User: The target is a galectin domain-containing protein from Clostridium: MIVKLVTILAKVSEGYKVTIHINGENIVAEWVGKKPKENREYDVELDIDDHFAWGDNIFLSTEKSSLISQDDNHINIVAKLNFNYDDNHASINVNGSIVLIELKGIHHDVFDEWVNLKCTKVKVYDTNL

The starting design is a 77-residue minibinder: SREARRERLIERFRRALISAAEGIIFDELLEFRRELDRRGLPYEERRRRSAEFRKPLLEFLQGIMQARLREFKRSLD

This is the structural model for those sequences.
């Protein structure tokens, strides 16, 4: 996924707290790895490691398009969910990027359903290519 | 122009390499998480170990992708 590095906010233990421009919005994310350069575009891999509980921080969406935005407390994502209950396999499709997530509290398969996710943090990894 | 076609071919190949690497990372993390789950590790430990697993896997794939991209560019000379 292509993002623009807007601002480096702070150094943290595994990288940098940054503002990135992604999908038409600015969000605060954790940049894992070497210090990035401001105003440069990067192809990144997303990681979202919240523990999602159905009906709490992940739930069905009426929006049917990928969105990423930030409010005071959360990064809010709208994406298509696929969940295989027997394998405990959950993934979301965010603008064509497939992200593995941890999901509990749902006891049946989900196929290509639009969901809202309330994320506490988004990590980004530079593909460096 | 020939230069424009060269750049389009390079960009197409770069995106194919990234897509392949993303697929490998996804499959390997899924299997790694399944193993940690089978061991009964709590969520916080699975999260920590998954992050430690992802970083060196991506760095390894970056090295391979960079070498393949250089070879592809040379093949267009």
């Amino acid at each position: 996924m292509i993002v623009k590095l807007v601002t480096i906010l702070a150094k943290v233990s595994e990288g940098y707290k940054v503002t990135i421009h992604i999908n038409g919005e600015n969000i605060v994310a954790e940049w894992v790895g070497k210090k990035p350069k401001e105003n440069r575009e990067y192809d990144v891999e997303l990681d979202i490691d919240d523990h999602f509980a159905w009906g709490d921080n992940i739930f069905l969406s009426t929006e049917k398009s990928s969105l990423i935005s930030q409010d005071d407390n959360h990064i809010n994502i709208v994406a298509k969910l696929n969940f295989n209950y027997d394998d405990n396999h959950a993934s979301i499709n965010v603008n064509g990027s497939i992200v593995l997530i941890e999901l509990k509290g749902i006891h049946h398969d989900v196929f290509d359903e639009w969901v809202n996710l309330k994320c506490t943090k988004v990590k980004v990894y530079d593909t460096n290519l | 122009s020939r230069e424009a076609r060269r750049e389009r071919l390079i960009e197409r190949f770069r995106r194919a390499l990234i897509s392949a690497a993303e697929g490998i990372i996804f499959d390997e993390l899924l299997e790694f998480r399944r193993e940690l789950d089978r061991r009964g590790l709590p969520y916080e430990e699975r999260r920590r170990r998954s992050a430690e697993f992802r970083k060196p896997l991506l760095e390894f794939l970056q090295g391979i992708m960079q070498a393949r991209l250089r070879e592809f560019k040379r093949s267009l000379d």

Where do they meet?

Reply: Two binder helices cover a target surface made of strands and loops. It offers hydrophobic I98, L100, Y125 and L129 among acidic D43, E45, D47, D49 and E102. All structures and binding changes here are computed, not measured. Each variant is compared with the template, the best design so far.

User: Binder R33 touches target L100 and forms a salt bridge with E102, while A51 has no steady contact. Which direction does binding move with R33K and A51R?

Reply: Downward, in the prediction. No reliable pose emerges, so the cost can't be assigned to either substitution.

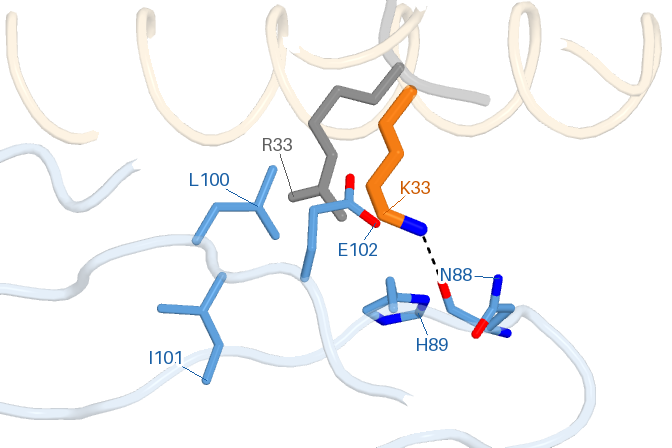
R33K near target L100 and E102, with the old side chain gray, the new one orange and target residues blue. Dashes in these pictures mark polar contacts in a single prediction; a bond that most other predictions lack is treated as absent in the text.

User: L29 grazes target L100, and R47 rests on target D49. Does the L29K, R47N variant lose affinity?

Reply: Yes, predicted affinity falls sharply, and the pose is uncertain. A charge beside a leucine may be unwelcome, as may losing one beside an aspartate.

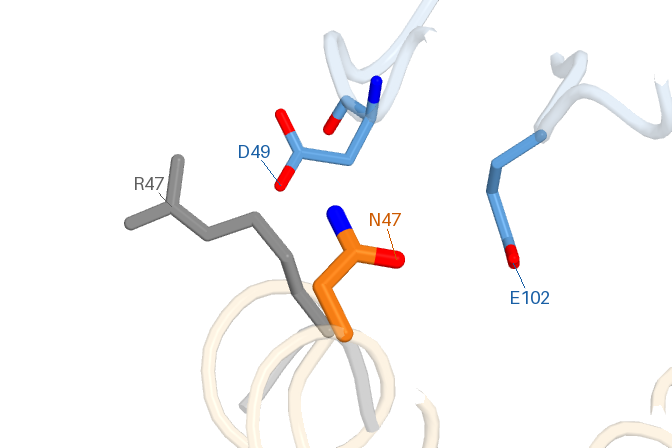
R47N overlaid on the template's pose, near target D49 and E102.

User: L17 contacts target L129, and L58 lies against target Y125. Can I order L17M with L58Y without worrying about losing binding?

Reply: No, binding likely drops steeply. The model can't place this binder reliably. Tyrosine may be too bulky there, though methionine could also be responsible.

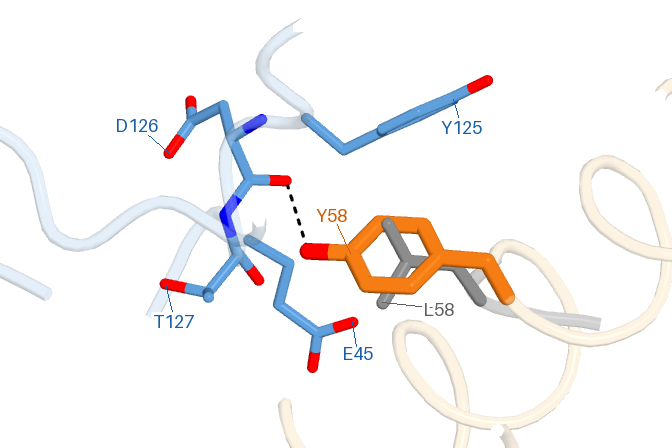
L58Y beside target Y125 and D126.

User: Y43 hydrogen-bonds to the backbone of target D49 and H51, and touches H51 and E102. If Y43F went in with L58Q, beside target Y125, would the complex be more or less stable?

Reply: Much more stable, as modelled, and this becomes the template. F43 nestles against target D50, H51 and E102, and binder R47 now bonds to the D49 backbone. Q58 keeps Y125 and adds a hydrogen bond to the target's D126 backbone. These gains apparently outweigh binder R14 and R54 losing salt bridges to target D43 and D47, respectively. Neither substitution can be credited alone.

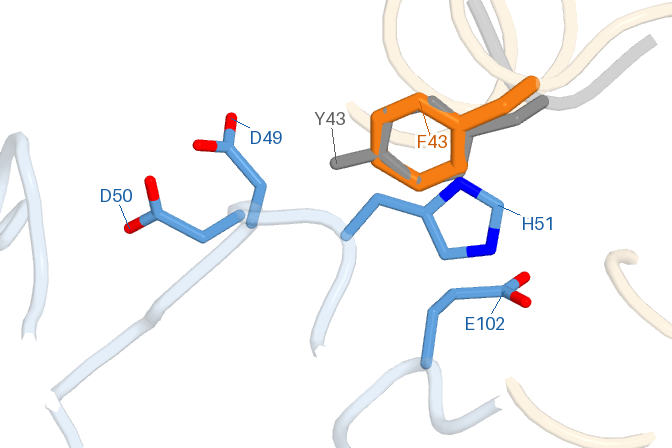
Y43F among target D49, D50, H51 and E102.

User: In helix 1, I18 touches target D43, T127 and L129, and R33 now touches only L100. Which way does binding move with I18T and R33E?

Reply: Far downward in the calculation, with no dependable pose. Threonine offers less hydrophobic surface, and glutamate may repel target E102.

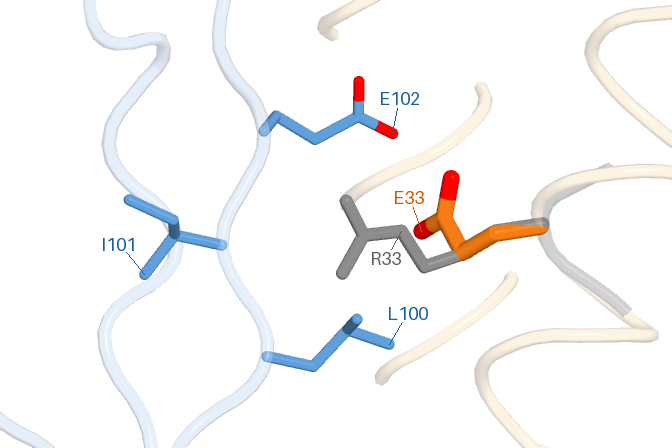
R33E overlaid on the template's pose, near target L100 and E102.

User: K55 just brushes target E14. Does pairing K55R with R33Y, next to target L100, cost affinity?

Reply: Yes, a large loss is predicted, and placement is unclear. K55R preserves charge, so I suspect the rigid, neutral ring at 33, without proof.

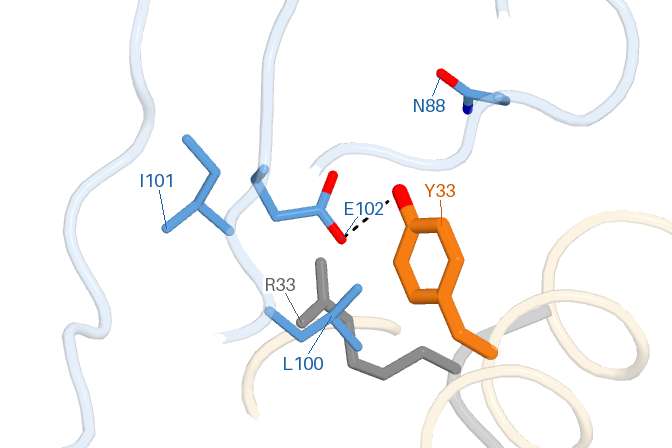
R33Y near target L100 and E102.

User: R47 touches target D49 and bonds to its backbone. Q66 bonds to the target's N128 backbone and touches L129. Can I safely order R47A with Q66H?

Reply: No, expect much weaker binding. No convincing complex forms. Alanine can't supply arginine's hydrogen bond, and histidine may not reproduce glutamine's.

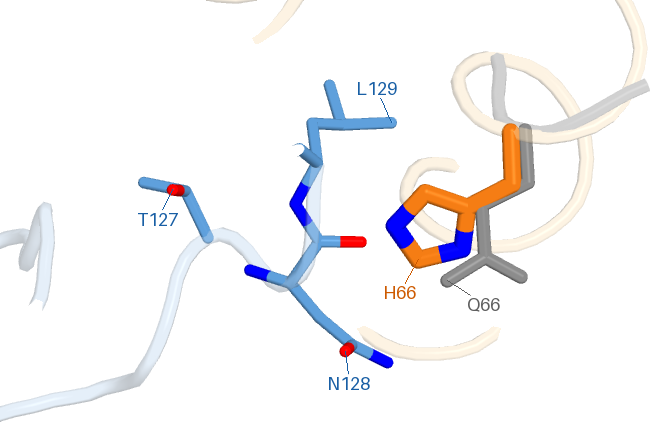
Q66H overlaid on the template's pose, near target N128 and L129.

User: R46 forms a salt bridge with target E102, and Q58 contacts Y125 and the D126 backbone. Would R46K with Q58N make the complex more or less stable?

Reply: About equally stable by prediction, so the template stays. K46 keeps the bridge. The shorter N58 loses its hydrogen bond and scarcely reaches Y125. New contacts may compensate, including binder D37 bonding to target N88.

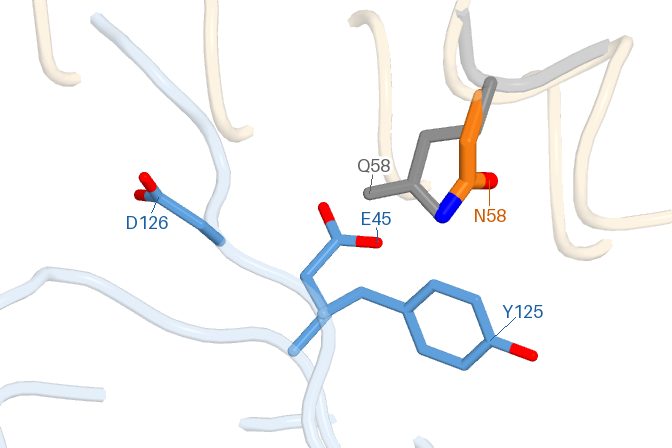
Q58N near target Y125 and D126.

User: F43 sits against target D50, H51 and E102. Where does binding go with F43M plus Q58L, which restores leucine beside target Y125?

Reply: Steeply downward, the model says, leaving no trustworthy pose. Methionine lacks the ring's flat face, and leucine's side chain can't hydrogen-bond. Either might matter.

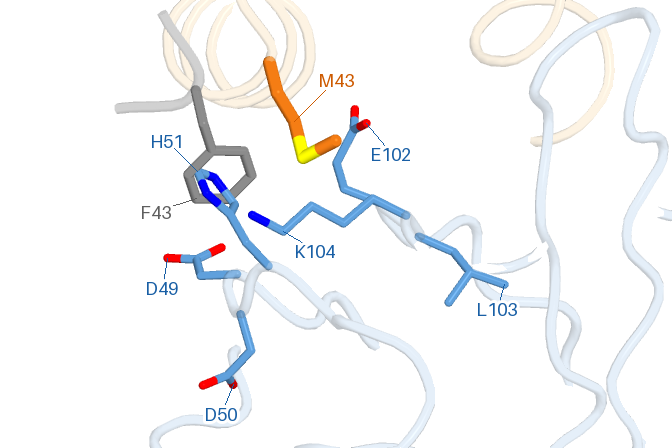
F43M near target D50, H51 and E102.

User: L17 now only grazes target L129, and R33 leans on target L100. Does the L17V, R33I variant lose affinity?

Reply: Yes, much of its predicted affinity, and the pose is unresolved. Both new residues are beta-branched, which can weaken a helix, and isoleucine removes a positive charge near target E102.

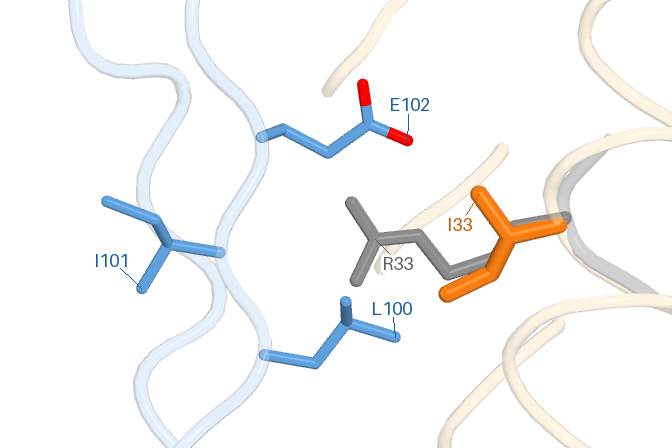
R33I overlaid on the template's pose, near target L100 and E102.

User: Can I order I18L, at target D43, T127 and L129, together with F43M, at target H51, and keep binding?

Reply: No, binding likely falls a long way, with no settled pose. Both F43M variants fare badly, suggesting the ring matters, though I18L isn't cleared.

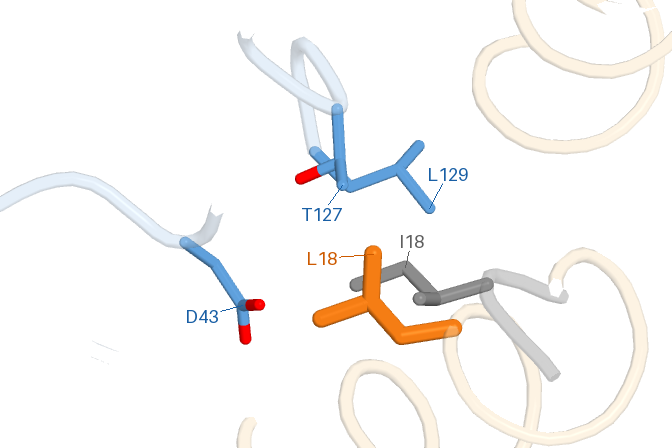
I18L beside target D43, T127 and L129.

User: L17 and D37 make only glancing contact with target L129 and N88, respectively. Would L17Y with D37E make the complex more or less stable?

Reply: Far less stable, as computed, with no reliable placement. Such faint contacts don't explain the drop.

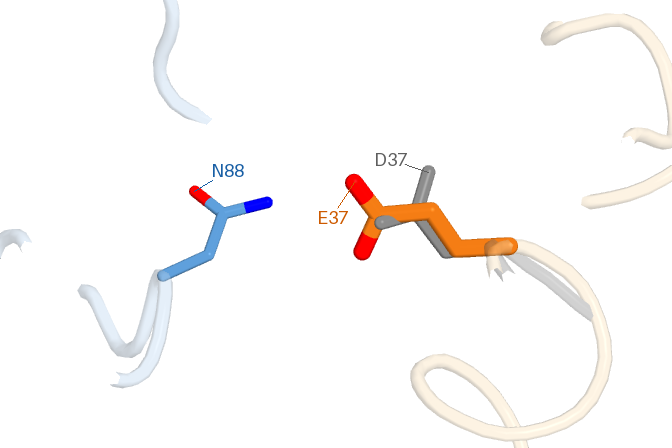
D37E overlaid on the template's pose, near target N88.

User: R33 touches target L100, and Q58 holds target Y125 and the D126 backbone. Which direction does binding move with R33K and Q58H?

Reply: Upward in the prediction, and both carry forward. K33 and H58 keep those contacts, while binder L29, R54 and K55 settle against target L100, D47 and V32, respectively. Histidine may suit its spot by combining a compact ring with hydrogen bonding. The earlier R33K loss may reflect A51R or the different template.

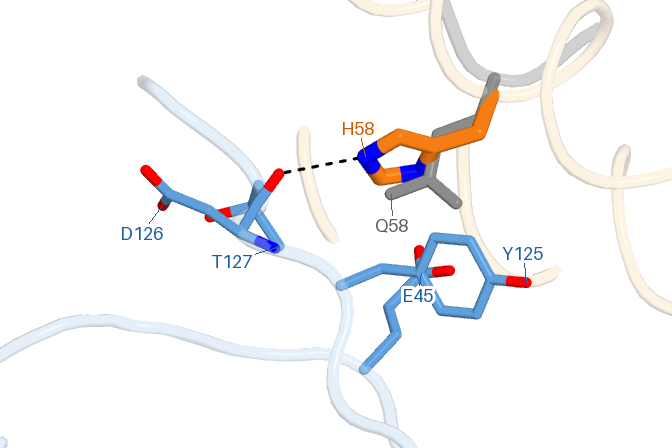
Q58H near target Y125 and D126.

User: R46 pairs with target E102. R54 pairs with target E45 and touches D47 and Y125. Does the R46N, R54Q variant lose affinity?

Reply: Yes, heavily, by prediction, and its pose is in doubt. Neutral amides can't form either salt bridge, which probably matters on this acidic surface.

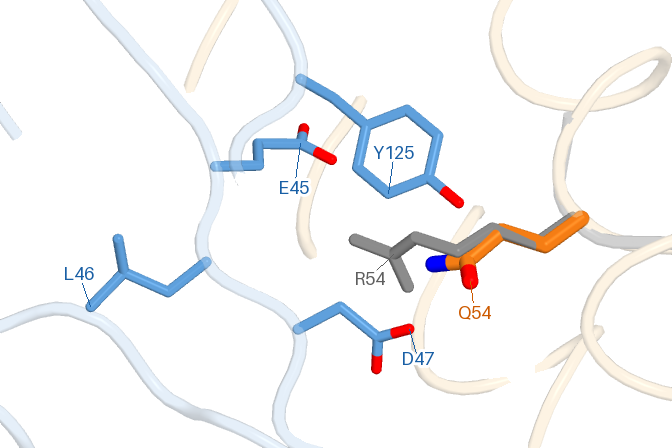
R54Q overlaid on the template's pose, near target E45, D47 and Y125.

User: F26 lies on target S91, I98 and L100, and L29 also meets L100. Can I order F26Y with L29I without losing binding?

Reply: Yes, binding should improve, making this the template. Y26 keeps I98 and L100 and hydrogen-bonds to target H89, while I29 stays on L100. Binder K33 leaves L100, and R34 loses its bridge to target D87. The new hydroxyl plausibly helps, but its effect isn't isolated.

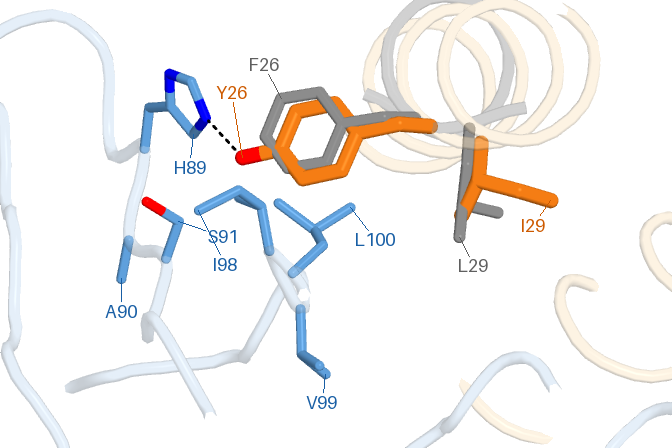
F26Y and L29I near target H89, I98 and L100.

User: Q62 bonds to the target's D126 backbone and touches N128. Would Q62E plus R46K, opposite target E102, make the complex more or less stable?

Reply: About equally stable in the model, so neither is kept. K46 again preserves the bridge, E62 bonds to N128 instead, and binder H58 switches from D126 to target E45. These trades seem to cancel.

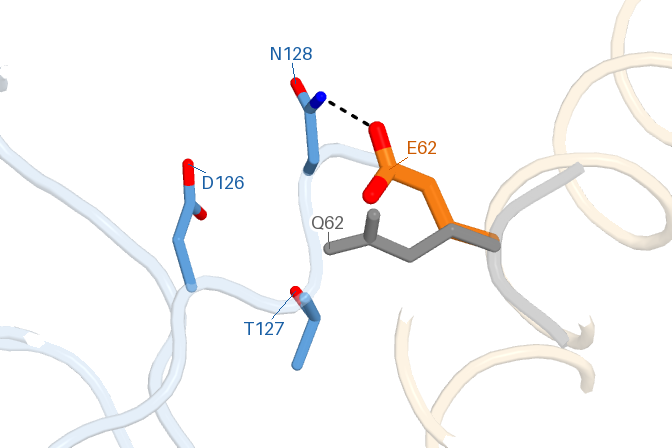
Q62E near target D126, T127 and N128.

User: Which design is best overall?

Reply: The one carrying F26Y, L29I, R33K, Y43F and L58H, predicted to bind far better than the start: SREARRERLIERFRRALISAAEGIIYDEILEFKRELDRRGLPFEERRRRSAEFRKPLHEFLQGIMQARLREFKRSLD

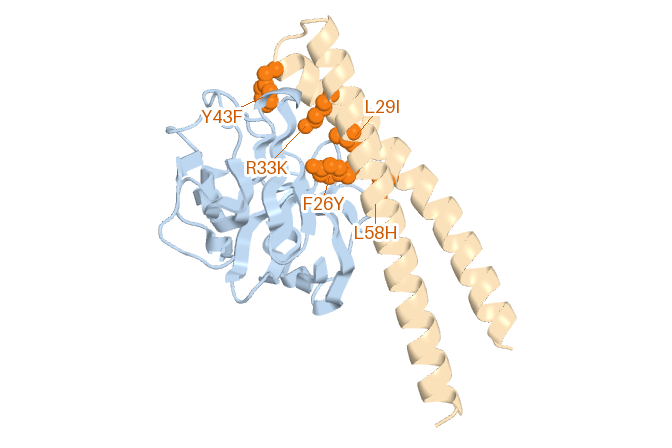
The final complex, with the target pale blue, the binder pale orange and the changed side chains as orange spheres.

User: What does this target want from a binder?

Reply: The predictions favor hydrophobic contact flanked by positive charge, though paired substitutions leave individual roles uncertain. In helix 1, Y26, I29 and L30 cover the target's H89, I98 and L100 patch, and I18 meets target L129. Position 33 does best with lysine or arginine.

In helix 2, they favor phenylalanine at 43 against target H51, arginine or lysine at 46 for target E102, and arginines at 47 and 54 for target D49 and E45. Position 58 suits a modestly sized polar residue beside target Y125, with histidine in the best design. Q62 and Q66 hydrogen-bond to the backbone of the target's tail.

The predictions argue against neutralizing those positive residues, charge at 29, methionine at 43 and tyrosine at 58. Every variant altering L17 or I18 also fares much worse, so those are best left alone.